Designing a minibinder against FliT

The helices of the bacterial flagellar protein FliT pose a mixed chemical problem: greasy side chains lie right beside acids and arginines. A binder has to cover the nonpolar surface without leaving the neighboring polar groups stranded. Here a 68-residue minibinder meets that surface, mainly through its second helix.

Target sequence: MIGLLASLLDTYATIDTITETLIDALEQNRFELVDDLVDQRADLIELAGVSLKSLGDVSPEPLPNEVSDALTHLISRDQRLRALIVSAVQANDNQLAQVRGSRARLGSYQVHNPDVPELVDRRG

Starting binder: SSEIKKLLKYLNKKERKVPRKFKSIPKNKKDPRFLQEIFIAQNPIIKAWVLVLLKFNKEVEKEEKKDE

Folding the sequences together gives this model.
């Protein structure tokens, strides 16, 4: 039991470290490693789930408060992570609309005459 | 583009279907098994949002290259 508990808490700590790395990357608008880190984190979440089940099956007694505390912290971190991802999605969606809006206005003028570009600015 | 907007609609629908009990930490229920259910339920939502983020970001990069 003590060995299983220590392993579980270490797994939670590793998940938290990866989650903090993800939060830091998203705050810096760096997405290169996000997919790999999310996959690594998902594997550890599955492992933690199996480990918690095994620990509960071996011990009929209530688990220590450290387990609940770690899970509460991880849930709170995931809520922040989700909010940052949602915000990043919205920012990229806005940027895509801006790029496409500018291109559509320029394409229209290139078909007719490029000498009147200011007539487009009122739309955007 | 259109596929990305469909994914965003799908993900917003999926997130609204998550039971309310899985969206917040309960004040009085500190059962590790229940907390684990909440934690596990968040992961596929986070993965789906990351997928949408990466697809949007790739589309932005693609559109910006057209201006080069």
């Amino acid at each position: 039991m003590i060995g299983l508990l220590a392993s579980l808490l270490d797994t939670y700590a590793t998940i938290d470290t990866i989650t903090e790395t993800l939060i830091d990357a998203l705050e810096q608008n760096r997405f290169e490693l996000v997919d790999d880190l999310v996959d690594q984190r998902a594997d550890l979440i599955e492992l933690a789930g199996v480990s918690l089940k095994s620990l509960g099956d071996v011990s009929p007694e209530p688990l220590p408060n450290e387990v609940s505390d770690a899970l509460t912290h991880l849930i709170s971190r995931d809520q922040r992570l989700r909010a940052l991802i949602v915000s990043a999605v919205q920012a990229n969606d806005n940027q895509l609309a801006q790029v496409r809006g500018s291109r559509a206005r320029l394409g229209s003028y290139q078909v007719h005459n490029p000498d009147v570009p200011e007539l487009v600015d009122r739309r955007g | 583009s259109s596929e990305i907007k469909k994914l965003l609609k799908y993900l917003n629908k999926k997130e609204r279907k998550v039971p309310r009990k899985f969206k917040s930490i309960p004040k009085n229920k500190k059962d590790p098994r229940f907390l684990q259910e909440i934690f596990i339920a968040q992961n596929p939502i986070i993965k789906a949002w990351v997928l949408v983020l990466l697809k949007f970001n790739k589309e932005v990069e693609k559109e910006e290259k057209k201006d080069e």

Nothing here is measured; the structures and outcomes all come from a model that predicts structure. Each variant is compared with the template, the best design so far. Edits are always in the binder, and FliT's residues are marked as the target's.

What follows from I25H/F56E/N57Y? Loop residue I25 rests on target T72, I75 and S76, F56 covers target V89, N92 and D93, and N57 touches target F31 and hydrogen-bonds to target N92.

Prediction: The variant scores level with the template, which stays. H25 has no lasting contact, E56 puts its charge near target D93, and Y57 keeps only target F31. New backbone hydrogen bonds from binder Q36 and N43 may offset these losses.

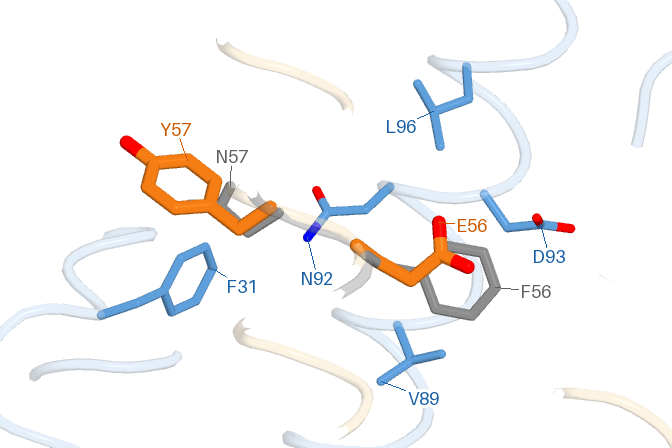
F56E and N57Y near target F31, V89, N92 and D93, with old side chains gray, new ones orange and target residues blue. These views use one predicted model apiece and draw its polar contacts as dashes; the text counts only contacts that most of the models share.

How does P19Q/I46R fare? P19 has no regular partner, while I46 lies against target D78 and L81.

Prediction: It scores above the template and replaces it. Q19 hydrogen-bonds to target Q79, and R46 forms a salt bridge with target D78 while lying along the like-charged target R82. Giving the acid a partner plausibly helps, though either edit could be responsible.

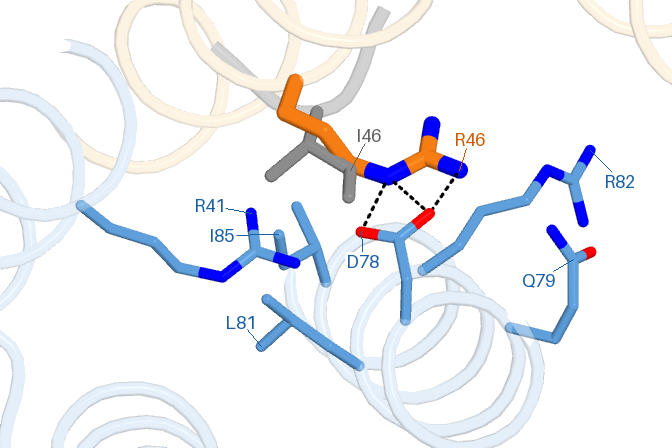
I46R among target D78, L81 and R82.

What about N43Q/L53F/L54A? N43 touches target I45 and hydrogen-bonds to the backbone of target A42. L53 sits among target F31, A88 and V89, and L54 leans on target D35.

Prediction: This one falls far below the template. Q43 bonds to target R41 instead, F53 keeps the same neighbors, and A54 loses contact. The lost backbone bond, a crowding ring or the gap at 54 could each contribute.

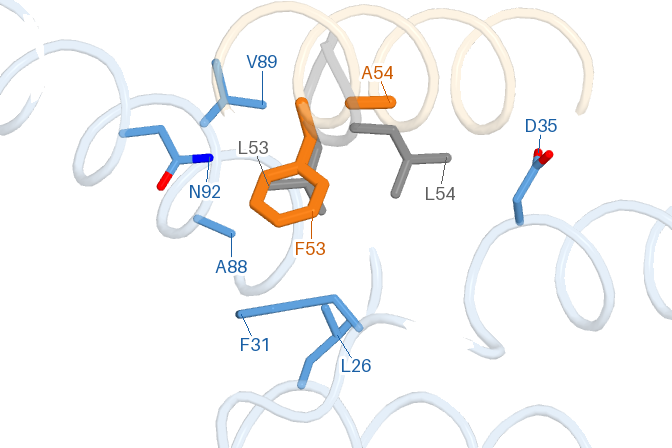
L53F and L54A with target F31, D35, A88 and V89.

Where does F56Q/K66E land? F56 lies over target V89 and D93, and K66 sits against target R103, positive beside positive.

Prediction: Below the template. E66 gains a salt bridge to target R103, and Q56 touches target V89 and N92, bonding to the backbone of the former. Since the charge swap looks favorable, suspicion falls on losing the ring.

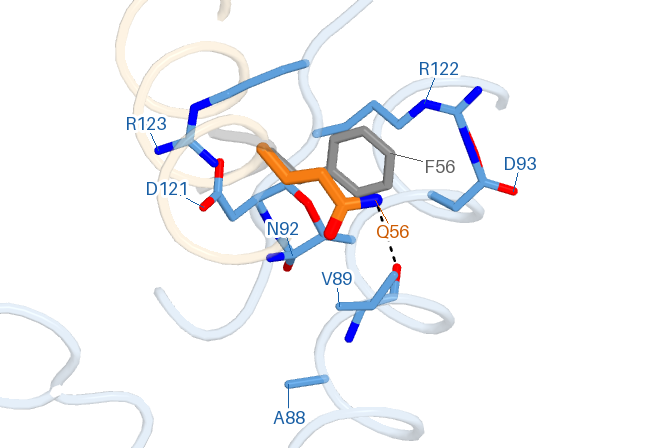
F56Q near target V89, N92 and D93.

What happens with K30D/L35M/L54R? K30 only grazes target S68, L35 nestles against target S68, L71 and I75, and L54 meets target D35.

Prediction: The variant scores below the template. D30 stays peripheral, M35 trades target S68 for T72, and R54 pairs with target D35. The new salt bridge is not enough, perhaps because flexible methionine fits less snugly than leucine.

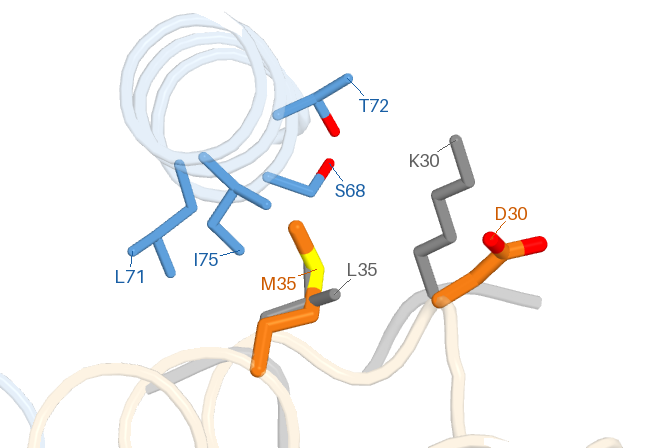
L35M and K30D with target S68, L71, T72 and I75.

And K30L/K47E/E59K? K30 brushes target S68, K47 rests on target D39, and E59 touches target L96 while pairing with target R100.

Prediction: These edits put the design below the template. L30 adds little, E47 faces the like charge of target D39, and K59 loses the salt bridge. Both reversals work against the target's local charges, the likely cost.

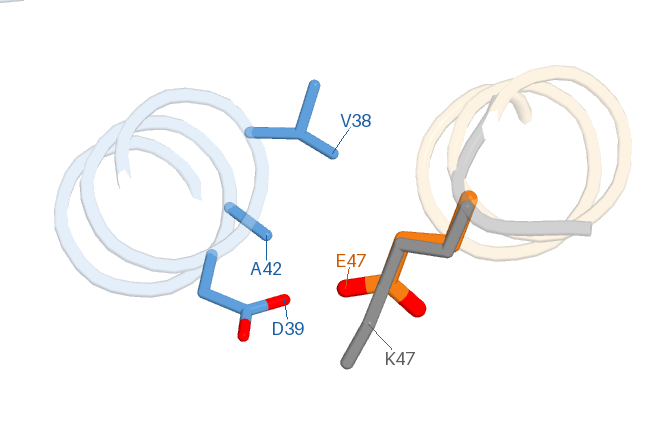
K47E beside target V38, D39 and A42.

What does V60I/K66E/D67N do? V60 sits among target N92, Q95 and L96. K66 lies against target R103, which forms a salt bridge with D67 of the binder.

Prediction: The variant scores above the template, and all three edits carry forward. I60 keeps the same neighbors, E66 takes over the pairing with target R103, and N67 hardly reaches the target. A fuller fit at 60 and relief of repulsion at 66 may both help.

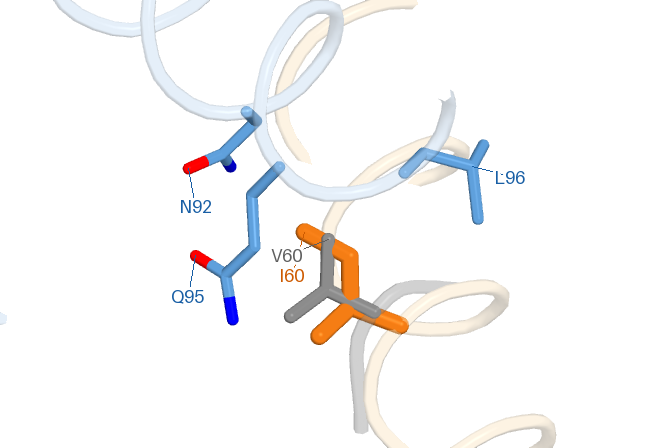
V60I among target N92, Q95 and L96.

How does V50M/E59D compare? V50 contacts target V34, V38 and I85, and E59 touches target L96 and pairs with target R100.

Prediction: It scores about even, so the template is unchanged. M50 keeps valine's partners, while the shorter D59 still touches target L96 but loses the salt bridge. That bridge may be dispensable, unless methionine compensates.

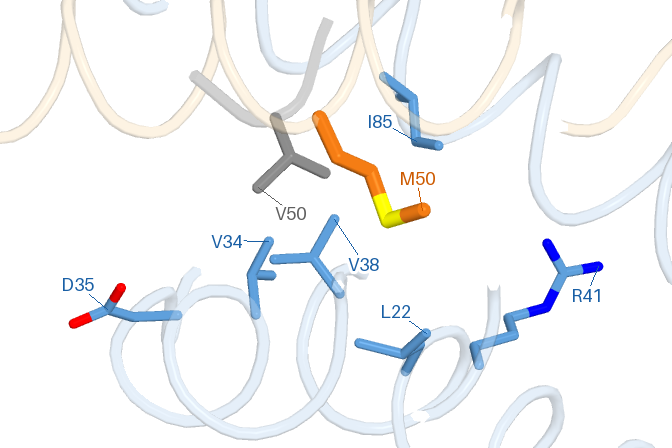
V50M with target V34, V38 and I85.

What comes of K6A/F56Q? K6 makes no persistent contact, and F56 covers target V89, N92 and D93.

Prediction: The result is below the template. A6 is also out of contact. Q56 bonds to the backbone of target V89 and reaches target L96, but binder V50 slips off target I85. This points to glutamine being a poor substitute here, although K6A could affect the binder's own helix.

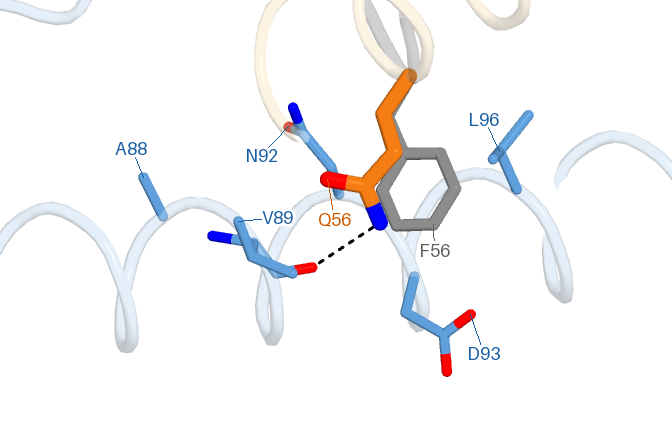
F56Q near target V89, N92, D93 and L96.

What if the edits are E15D/I40T/F56Q? E15 forms a salt bridge with target R82, I40 skims target I45, E46 and G49, and F56 occupies the same patch as before.

Prediction: This variant also scores below the template. D15 preserves the bridge, T40 remains marginal, and Q56 repeats its backbone bond as binder V50 again leaves target I85. F56Q is the likeliest cause.

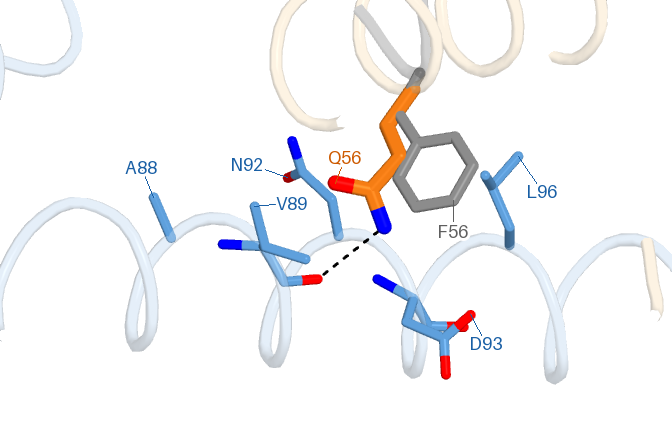
F56Q alongside target A88, V89, N92 and L96.

How about L54F/F56Q/N57Q? L54 touches target D35, F56 lies on target V89, N92 and D93, and N57 meets target F31.

Prediction: It comes in below the template. F54 finds no stable partner, while Q56 bonds to the backbone of target V89 and Q57 to target N92. Extra hydrogen bonds apparently fail to repay the lost nonpolar contact. Yet the earlier variant with F56E held level, so losing the ring is not invariably costly.

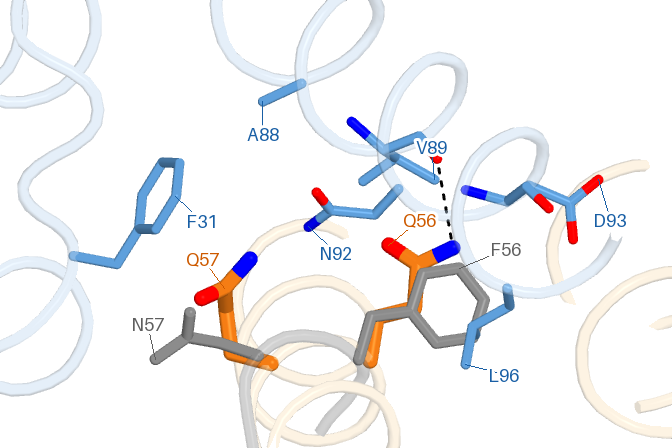
F56Q and N57Q with target F31, V89 and N92.

What is the effect of N43A/W49F/L53F? N43 bonds to the backbone of target A42 and touches target I45, W49 spans target I85, V86 and V89, and L53 meets target F31, A88 and V89.

Prediction: The design drops far below the template. A43 retains only target A42, and F49 only target I85. F53 adds target L26 and N92, but more neighbors need not mean a better fit. Both variants with L53F fare very poorly, though both also change N43.

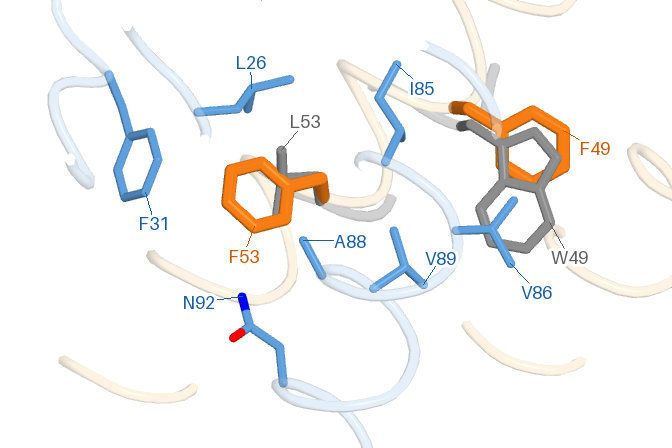
L53F and W49F with target L26, F31, I85, V86 and V89.

Where does P32I/N43A leave the design? P32 rests on target L63, V67 and S68, and N43 holds its bond to the backbone of target A42.

Prediction: Below the template. I32 shifts from target L63 toward L52 and L71, and A43 touches target A42 and I45 but cannot supply the side-chain hydrogen bond. That loss may matter, as may removing a proline from the start of the helix.

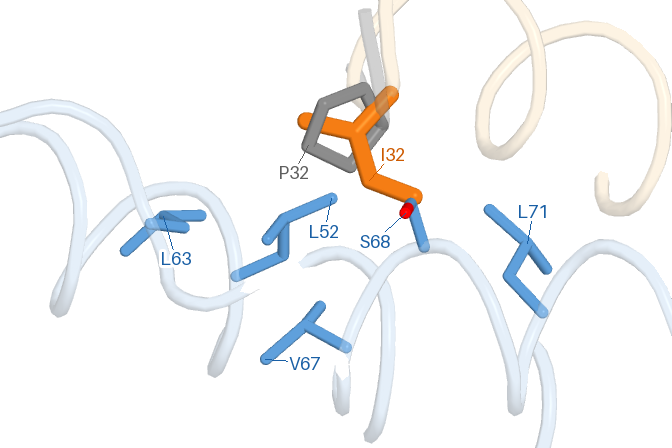
P32I among target L52, L63, V67, S68 and L71.

What does K5A/L35F/E66K bring? K5 barely reaches target D93, L35 contacts target S68, L71 and I75, and E66 pairs with target R103.

Prediction: The variant scores below the template. A5 is out of contact, F35 gives up target S68, and K66 again confronts target R103. Binder F39 also loses target I75 and gains L71, suggesting that the bulkier ring disturbs its neighbors on top of the restored repulsion.

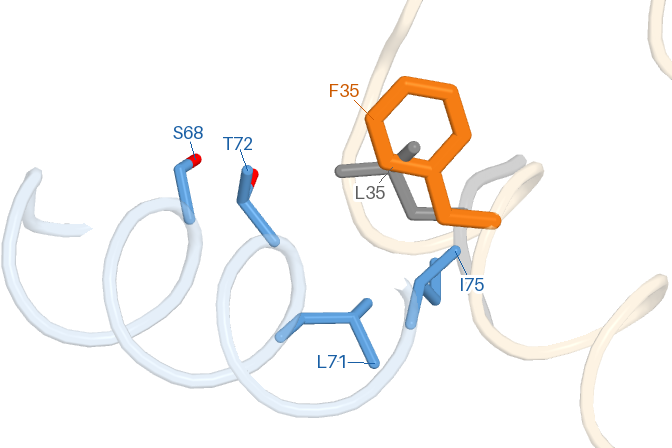
L35F near target S68, L71 and I75.

How does the design respond to E15M/I60N/E63F? E15 pairs with target R82, I60 sits among target N92, Q95 and L96, and E63 touches target V99 while bridging to target R100 and R103.

Prediction: It scores far below the template. M15 and F63 still touch target R82 and V99, respectively, but their salt bridges are gone, and N60 hydrogen-bonds to target N92. Removing the arginines' partners and making 60 polar are both plausible costs.

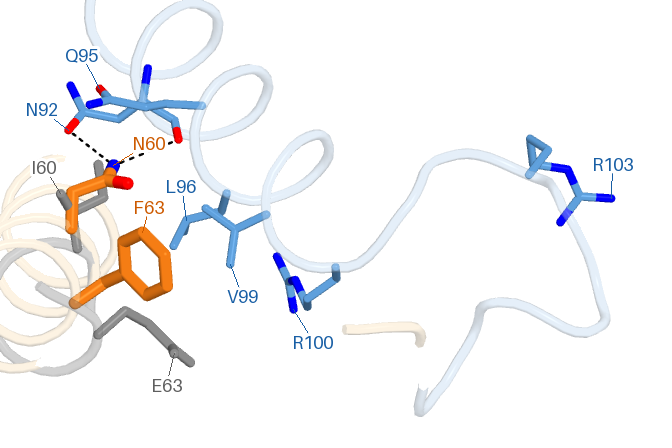
I60N and E63F with target N92, L96, V99, R100 and R103.

What results from N12Y/I60K? N12 hydrogen-bonds to target R82, and I60 fills the space by target N92, Q95 and L96.

Prediction: The score lands far below the template's. Y12 turns to target V86 and Q90, and K60 hydrogen-bonds to target N92 and Q95. As with asparagine, polar bonds at 60 seem a poor exchange for branched hydrocarbon, though leaving target R82 may also hurt.

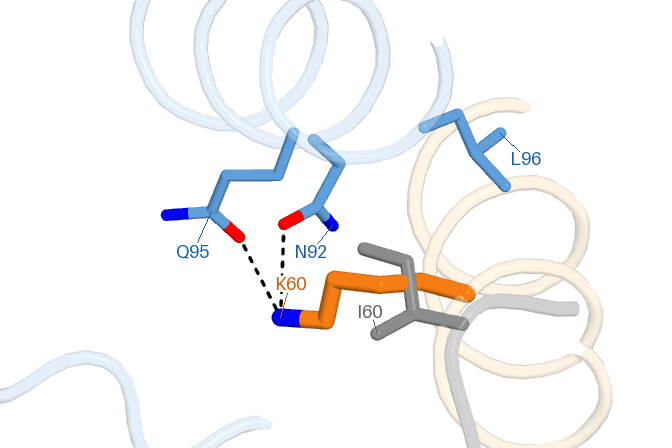
I60K among target N92, Q95 and L96.

The best design overall carries P19Q/I46R/V60I/K66E/D67N. It scores above the start, and its interface is predicted with confidence.

Final binder: SSEIKKLLKYLNKKERKVQRKFKSIPKNKKDPRFLQEIFIAQNPIRKAWVLVLLKFNKEIEKEEKENE

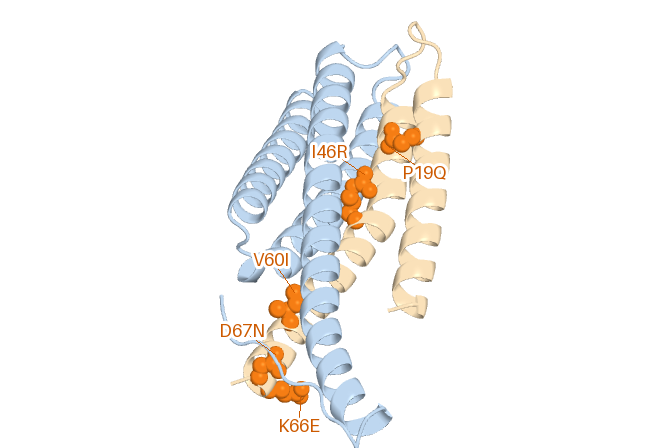
The final complex, with the target pale blue, the binder pale orange and side chains that differ from the start as orange spheres.

What, then, does FliT want? The predictions favor a nonpolar stripe along the binder's second helix: P32, L35 and the unedited F39 toward the target's V67, L71 and I75, then W49, V50, L53 and F56 toward its F31, V38, I85 and V89. They favor a branched hydrocarbon at 60, against target L96, and asparagine at 43 to reach the target backbone. Methionine appears tolerated at 50.

Around that stripe, they favor complementary charges: R46 for target D78, K47 for target D39, an acid at 15 for target R82, and glutamates at 63 and 66 for target R100 and R103. They disfavor phenylalanine in place of leucine at 35 or 53, a smaller ring at 49, glutamine at 56, polar residues at 60 and reversal of those charges. Because edits come in groups, each preference is an inference, but a new hydrogen bond or salt bridge repeatedly fails to guarantee a better predicted design.